Designing a minibinder against CtsR

The target is CtsR, a transcriptional repressor of heat-shock genes in Bacillota. The site spans a helical region and the strands and loops beside it, offering a mix of hydrophobic, polar and charged side chains.

Target sequence: MTSKNTSDSIEEYIKKILAQSGFAEIKRSVLADNFSVVPSQINYVIKTRFTESRGYAVESKRGGGGYIRIAKIRFSDQHQMLNDLEATIGEQISEQVFTDIIQLLFDEKIISEREGNIILASSGDDVLGEESSRIRARMLRKILQRLDRKGYHL

The starting binder has 64 residues and meets the site with two helices and its terminal loops.

Starting sequence: MNEDYKNMEKVIEETERELKEAIASGDSEEIQEKIKELKERLFRLYSIYLIALSYHEKGIYKLR

The two are predicted to dock like this:
């Protein structure tokens, strides 16, 4: 065996895919077969080499054929990211999805922790009432538009 | 399937469809610029979707 182990080879393969497109969706069994390893070794490589602290987001769906989805987190243009995010907002948004999006804005350092916590405290069902999902969608759209303004402090 | 995320999934699917149509429509400079733009947008949409879904499924938040 060489100085490089199979885990390094798997990591390099996945990184090549991510370098081309920023996203990989790969069946766990296909990876295991390609590298002649058991699926648990694939899980180990993903868990240890593709961590959030290294700038990766990983999702693994169970029962759906064993796919692994990996994205390299890169938002090189805040304006484009905010526009694309705004495009995903429908007429209604649940409290949970709203929270997920505010967390994203915080993790990407677009908003501060205090700003994020204040927004979340004022946007729950218990605050907004009967029309909460509709109001929350309008709130988020306005927040994103304000964050996208050039020259405005964050 | 998470019902809350169906709108994001729909936007991603629409963008994928637009990309496939652009690739099939020819090789003009205008079409190549649209393909590049759609690929970049798709990358950003996937990133938003996967990161947000990770918070949703793991239930781990720094914010309160």
């Amino acid at each position: 065996m060489t100085s490089k182990n199979t885990s390094d080879s798997i990591e390099e393969y996945i990184k090549k895919i991510l370098a081309q497109s920023g996203f990989a969706e790969i069946k766990r069994s296909v990876l295991a077969d390609n590298f002649s390893v058991v699926p648990s070794q694939i899980n180990y490589v993903i868990k240890t080499r593709f961590t959030e602290s290294r700038g990766y987001a990983v999702e693994s769906k169970r029962g759906g054929g064993g796919y692994i989805r990996i994205a390299k987190i890169r938002f090189s243009d805040q304006h484009q990211m905010l526009n694309d995010l705004e495009a995903t907002i429908g007429e209604q948004i649940s409290e949970q999805v709203f929270t997920d999006i505010i967390q994203l804005l915080f993790d990407e350092k677009i908003i501060s922790e205090r700003e994020g916590n204040i927004i979340l405290a004022s946007s729950g069902d218990d605050v907004l009432g009967e029309e909460s999902s509709r109001i929350r969608a309008r709130m988020l759209r306005k927040i994103l538009q304000r964050l996208d303004r050039k020259g405005y402090h964050l | 399937m998470n019902e809350d995320y169906k709108n994001m999934e729909k936007v991603i699917e629409e963008t994928e469809r637009e990309l496939k149509e652009a690739i099939a429509s020819g090789d003009s400079e205008e079409i190549q610029e649209k393909i590049k733009e759609l690929k970049e947008r798709l990358f950003r949409l996937y990133s938003i979707y996967l990161i947000a879904l990770s918070y949703h499924e793991k239930g781990i938040y720094k914010l309160r």

All structures and binding changes here come from computation, and none was measured in the lab. Each round mutates the best design so far, called the reference, and is compared with it.

1. The first round combines V11K+I51W+E57K. Binder Val11 grazes target Ala87 and Thr88, binder Ile51 sits against target Ile73, Phe75 and Leu104, and binder Glu57 lies near the like-charged target Glu59. The variant is predicted to bind more weakly, so the starting design remains the reference. No reliable pose emerges. Tryptophan may be too bulky for its surroundings, but the three effects cannot be separated.

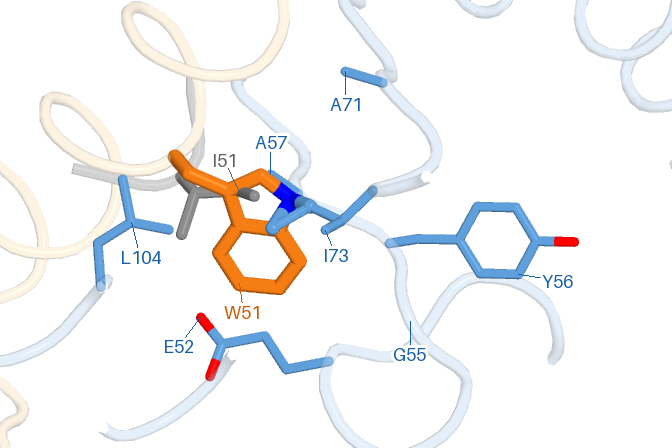
I51W near target Ile73 and Leu104, with the old side chain gray, the new one orange and target residues blue. These views use one predicted model apiece and draw its polar contacts as dashes; a bond that most other predictions lack is treated as absent in the text.

2. M8F replaces a first-helix methionine that rests on target Thr88 and Ile101. The design is predicted to bind more tightly and becomes the reference. Phe8 keeps the Thr88 contact without Ile101, and small contacts shift elsewhere, including a new backbone hydrogen bond between binder His56 and target Gln96. A rigid ring may seat this helix better than a flexible chain does.

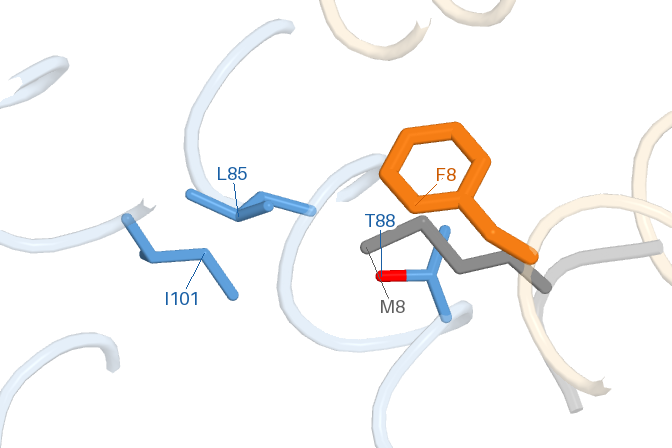
M8F with target Leu85, Thr88 and Ile101.

3. L63R alters the binder's tail, where leucine nestles among target Ile102, Gln103, Phe106, Glu113, Gly116 and Leu120 and makes a backbone hydrogen bond to Gln103. Predicted binding is far weaker, and leucine stays. Arginine only brushes Glu113, while binder Tyr61 and Lys62 lose their bonds to target Asp100 and Asp107. The largely hydrophobic pocket probably cannot accommodate a long, charged side chain.

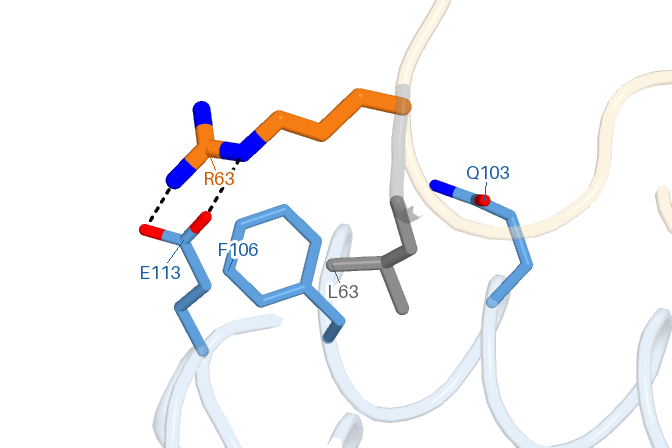
L63R with target Gln103, Phe106 and Glu113, the old binder overlaid on the new pose.

4. R64A shortens the binder's last residue, which forms a backbone hydrogen bond with target Asn117. This variant is predicted to bind more weakly and is dropped. Alanine makes the same bond, so the contacts do not explain the loss.

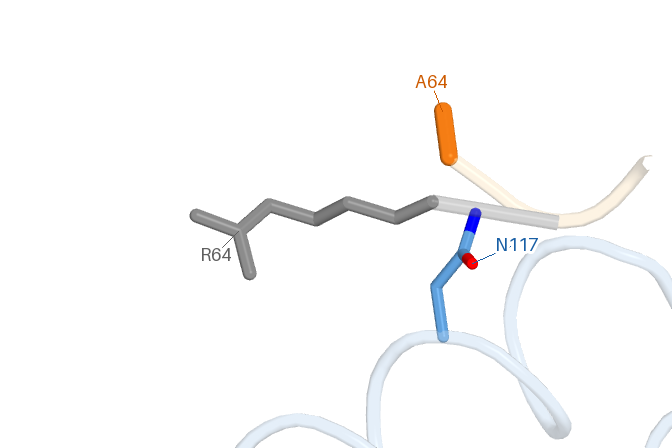
R64A with target Asn117, the old binder overlaid on the new pose.

5. E57W removes the second-helix glutamate lying close to target Glu59. Predicted binding is about the same, and the reference stands. Tryptophan finds no lasting partner, which suggests that simply removing the like charge is worth little.

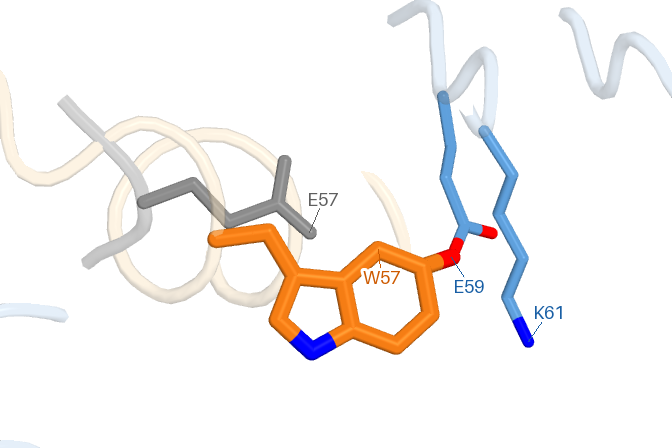
E57W with target Glu59 and Lys61.

6. F43K changes a second-helix ring that lies against target Gly22, Lys72, Ile73 and Arg74. The prediction hardly moves, so the mutation is not kept. Lysine makes no stable contact, implying that the ring's packing contributes little.

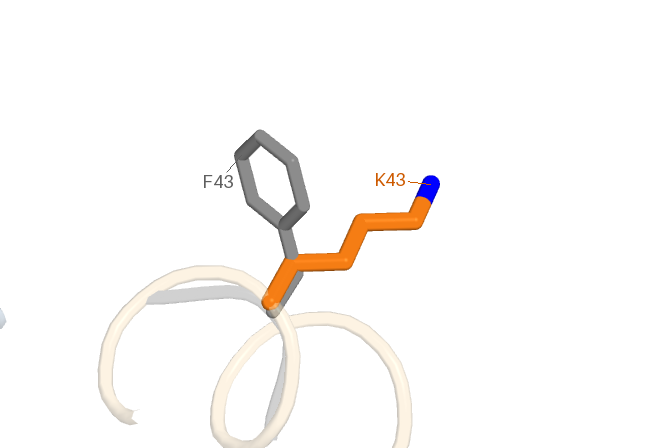
F43K, the old binder overlaid on the new pose, with no target residue close enough to draw.

7. S47D puts a charge on the second helix, where serine touches target Phe75 and hydrogen-bonds to the backbone of target Lys72. The variant is predicted to bind about as well and is set aside. Aspartate has no steady partner, and nearby packing shifts, with binder Ile48 trading target Phe75 for Met81. This part of the interface seems able to readjust at little cost.

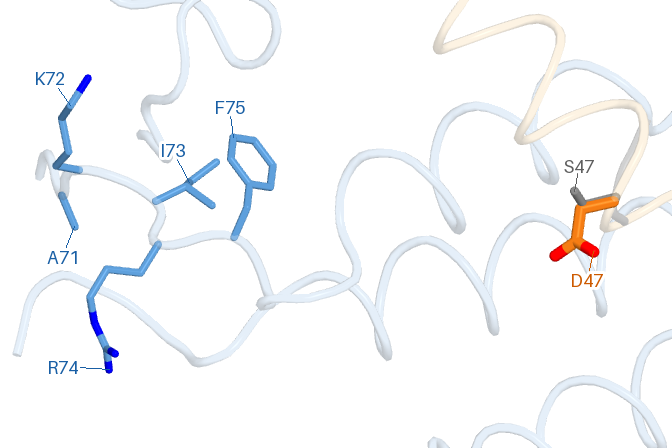
S47D beside target Lys72, Arg74 and Phe75.

8. R64Q returns to the terminal arginine and its backbone hydrogen bond with target Asn117. Tighter binding is predicted, and glutamine enters the reference. The bond persists, as it did with alanine, so it cannot explain their opposite outcomes. Nor can loss of the positive charge alone, since both mutations remove it.

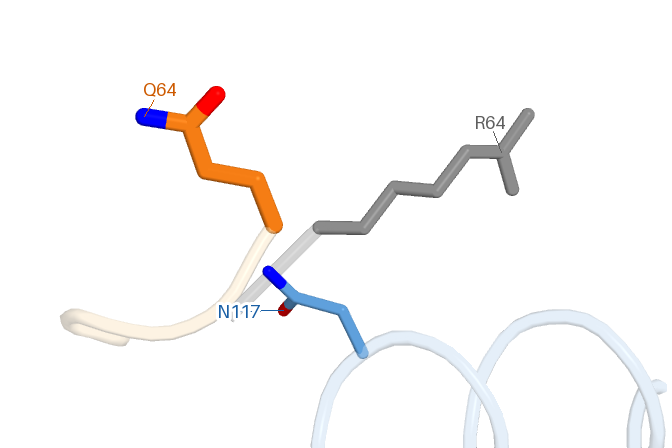
R64Q with target Asn117.

9. Y55Q replaces a second-helix tyrosine that lies across target Asp100, Gln103 and Leu104 and hydrogen-bonds to target Asp107. The design is predicted to bind far more weakly, so tyrosine is retained. Glutamine still bonds to Asp107 but loses the packing, and binder His56 loses backbone hydrogen bonds with target Gln96 and Asp100. The ring's broad surface probably matters more than its polar tip.

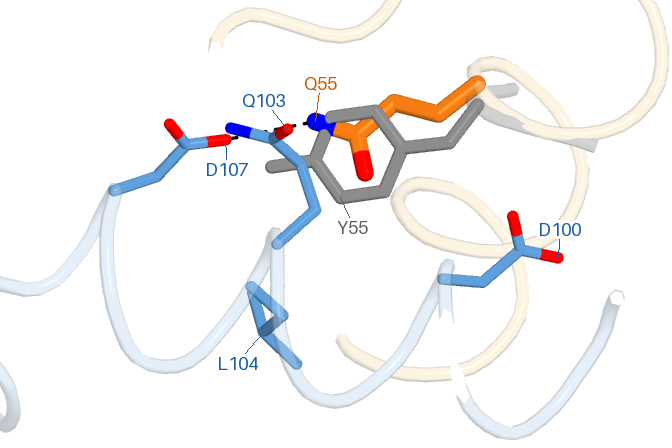
Y55Q with target Asp100, Gln103, Leu104 and Asp107.

10. F43A trims the binder ring now resting on target Gly22, Lys72 and Arg74. Predicted binding is essentially unchanged, as is the reference. Alanine just skims target Ser21, Gly22 and Phe23. With lysine also tolerated, position 43 appears to carry little of the interface.

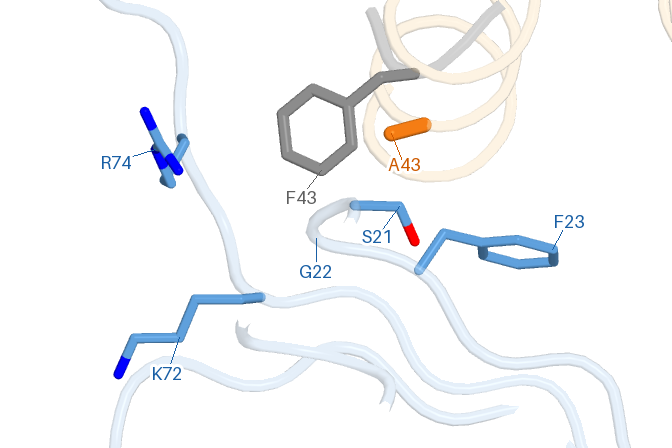
F43A near target Ser21, Gly22, Phe23, Lys72 and Arg74.

11. L50E swaps out a second-helix leucine in contact with target Phe23, Arg69, Ile70 and Ala71. The variant is predicted to bind much as before and is not carried forward. Glutamate forms no persistent contact, even with Arg69, while binder Ser47 and Ile51 pick up target Arg74 and other neighbors lose some packing. Leucine's hold on the strands seems dispensable.

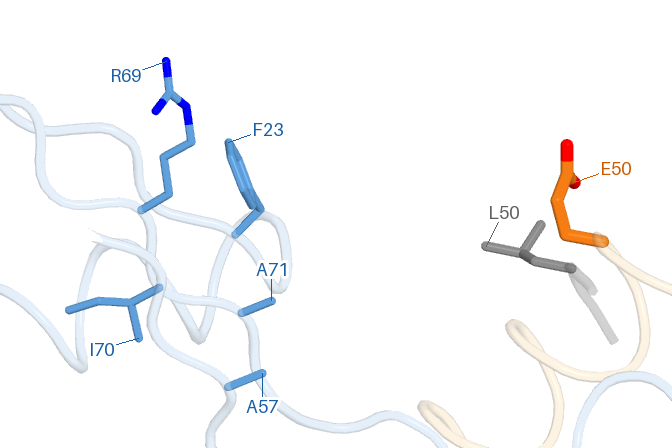
L50E with target Phe23, Arg69, Ile70 and Ala71.

12. D4I changes an aspartate in the binder's opening loop that leans on target Val97. The prediction is for far weaker binding, and aspartate stays. Isoleucine still touches Val97, but binder His56 loses its hydrogen bonds with target Gln96 and Asp100. The local contact does not explain the drop; aspartate may help shape the start of the first helix and so position other residues.

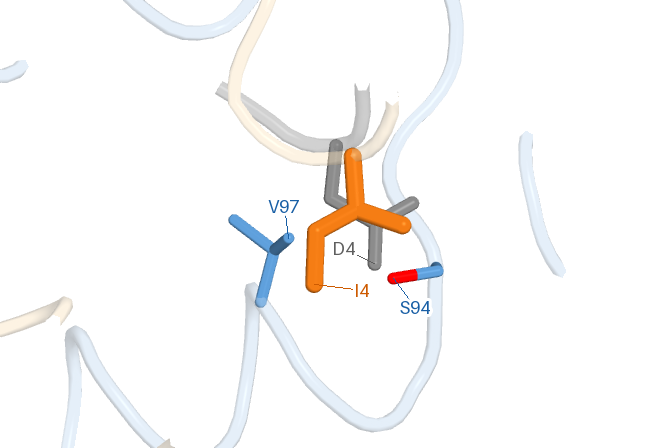
D4I with target Ser94 and Val97.

13. I48M alters a second-helix residue that presses against target Phe75 and Leu85. The new design is predicted to bind more tightly and takes over as the reference. Methionine keeps those partners and also reaches target Met81, Asp84 and Leu104. Its longer, unbranched chain likely fills this mostly hydrophobic hollow better than isoleucine does.

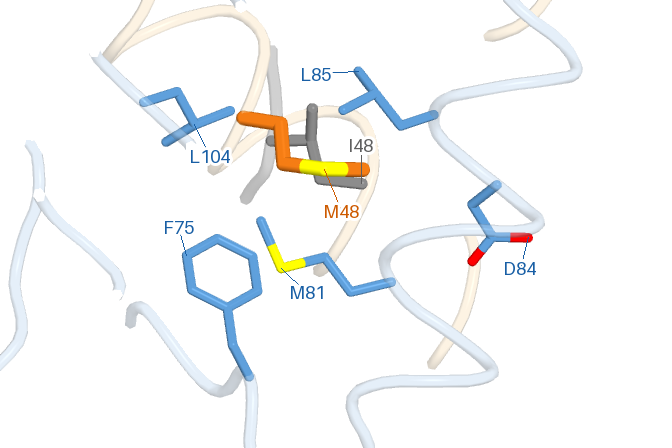
I48M among target Phe75, Met81, Asp84, Leu85 and Leu104.

14. In N7S+F8A+L50K, binder Asn7 starts against target Gly90, binder Phe8 covers target Leu85 and Thr88, and binder Leu50 currently has no steady partner. Far weaker binding is predicted, and all three are discarded. Ser7 hydrogen-bonds to the backbone of Thr88 and Gly90, Ala8 retains only Thr88, and Lys50 stays unengaged. Losing the ring is a plausible cause, given round 2, but is not tested alone.

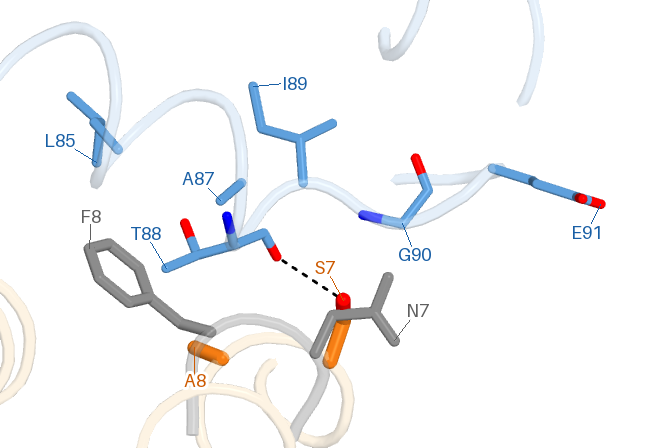
N7S and F8A near target Leu85, Thr88 and Gly90.

15. V11I+Y46F+L63A changes binder Val11, which touches target Thr88, binder Tyr46, which has no lasting contact at this stage, and binder Leu63 in its pocket by target Ile102, Phe106 and Leu120. The combination is predicted to bind far more weakly and is abandoned. Its pose is too uncertain to read contacts from. Emptying the pocket would fit round 3, although the other mutations may contribute.

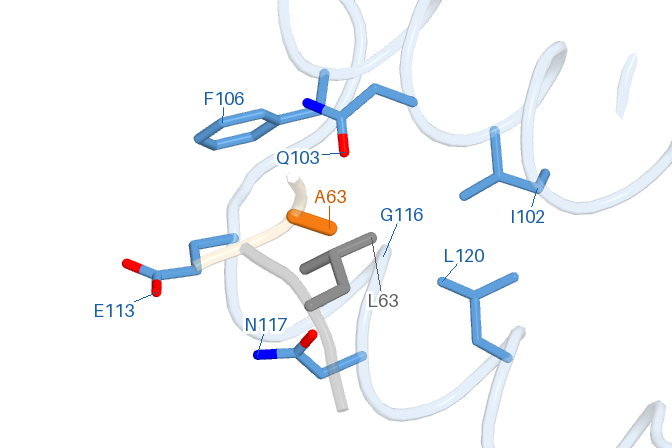
L63A with target Ile102, Phe106, Leu120 and neighboring residues.

16. I51S shrinks the binder isoleucine lying on target Phe75 and Leu104. There is no appreciable change in predicted binding, and the reference is kept. Serine only grazes Leu104, so filling this space appears unnecessary. That leaves open whether tryptophan overfills it in round 1.

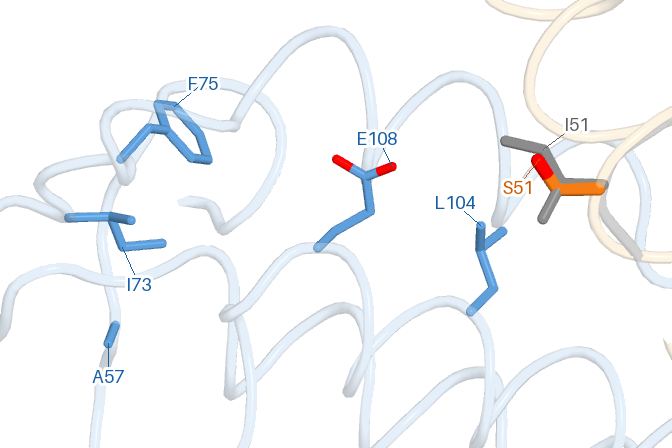
I51S near target Ile73, Phe75 and Leu104.

17. F8Y+E40D+L50P alters the binder ring on target Leu85 and Thr88, plus binder Glu40 and Leu50, second-helix residues without steady target contacts. Predicted binding is much weaker, so none is adopted. Tyr8 keeps only Thr88, Asp40 and Pro50 find no partners, and binder Leu45 and Met48 slip off target Asp84. Proline may distort the helix, or tyrosine's hydroxyl may sit poorly by Leu85; this round cannot tell.

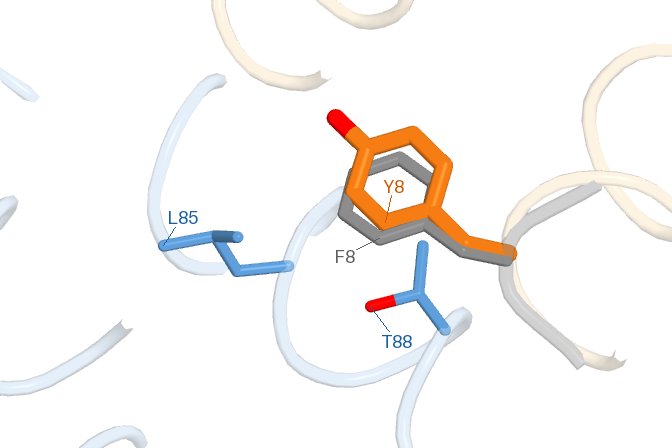
F8Y with target Leu85 and Thr88, the old binder overlaid on the new pose.

18. Y46W+E57K+K58S changes three second-helix residues, none of which holds a steady target contact in the reference. The variant is predicted to bind more tightly, and all three join the reference. Trp46 packs against target Phe23, Lys57 forms a salt bridge with target Glu59, and Ser58 remains free. Aromatic packing and charge pairing are both plausible contributors, but neither is isolated. E57K also appears in round 1, a reminder that a mutation cannot be judged from one combination.

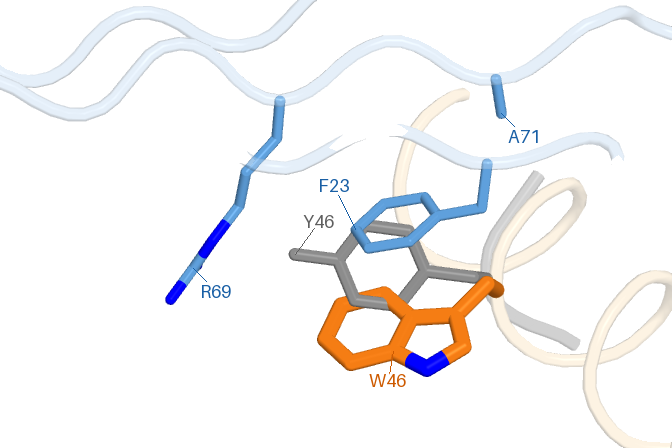
Y46W with target Phe23, Arg69 and Ala71.

19. L63F enlarges the tail leucine held among target Ile102, Gln103, Phe106, Glu113, Gly116 and Leu120. Weaker binding is predicted, and leucine is kept. Phenylalanine touches the same residues and adds target Asn117, but loses the backbone hydrogen bond to Gln103. The ring probably displaces the tail, suggesting that the pocket selects for shape as well as hydrophobicity.

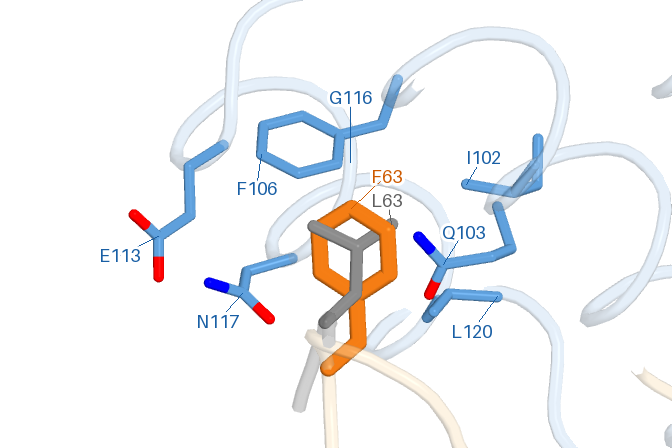
L63F with target Ile102, Gln103, Phe106, Asn117 and Leu120.

The best design is the one from round 18, carrying M8F+Y46W+I48M+E57K+K58S+R64Q. It is predicted to bind far more tightly than the starting design, with a confidently modelled interface.

Final sequence: MNEDYKNFEKVIEETERELKEAIASGDSEEIQEKIKELKERLFRLWSMYLIALSYHKSGIYKLQ

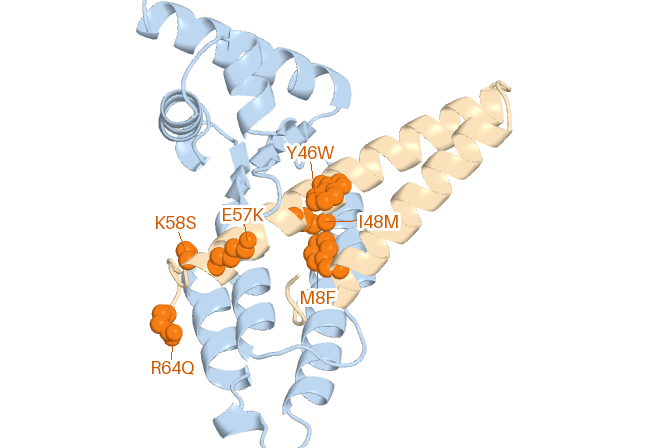
The final complex, with the target pale blue, the binder pale orange and side chains that differ from the start as orange spheres.

The predictions favor a binder anchored on the target's helical region. Binder position 63 suits leucine in the pocket by target Ile102, Phe106 and Leu120. Position 55 favors tyrosine, with its ring across target Gln103 and Leu104 and its hydroxyl at Asp107. Position 48 prefers methionine reaching among target Phe75, Met81, Leu85 and Leu104, and position 8 does well with phenylalanine over target Leu85 and Thr88. Aspartate at binder position 4 and glutamine at 64 are also favored, for reasons their contacts leave unclear.

Around these anchors, binder Arg41 and Arg44 pair with target Asp84, and binder Tyr5, His56 and Tyr61 hydrogen-bond to target Asp100, although none of them is tested by mutation. Toward the strands, binder Trp46 on target Phe23 and binder Lys57 opposite target Glu59 are favored as a set with Ser58. Binder positions 43, 47, 50 and 51 tolerate the single mutations tried, despite their visible contacts.

The predictions argue against arginine or phenylalanine at binder position 63, giving up the ring at 55, isoleucine at 4 and alanine at 64. On evidence from combinations only, they also caution against alanine at 8 or 63, tyrosine at 8, tryptophan at 51 and proline within the second helix.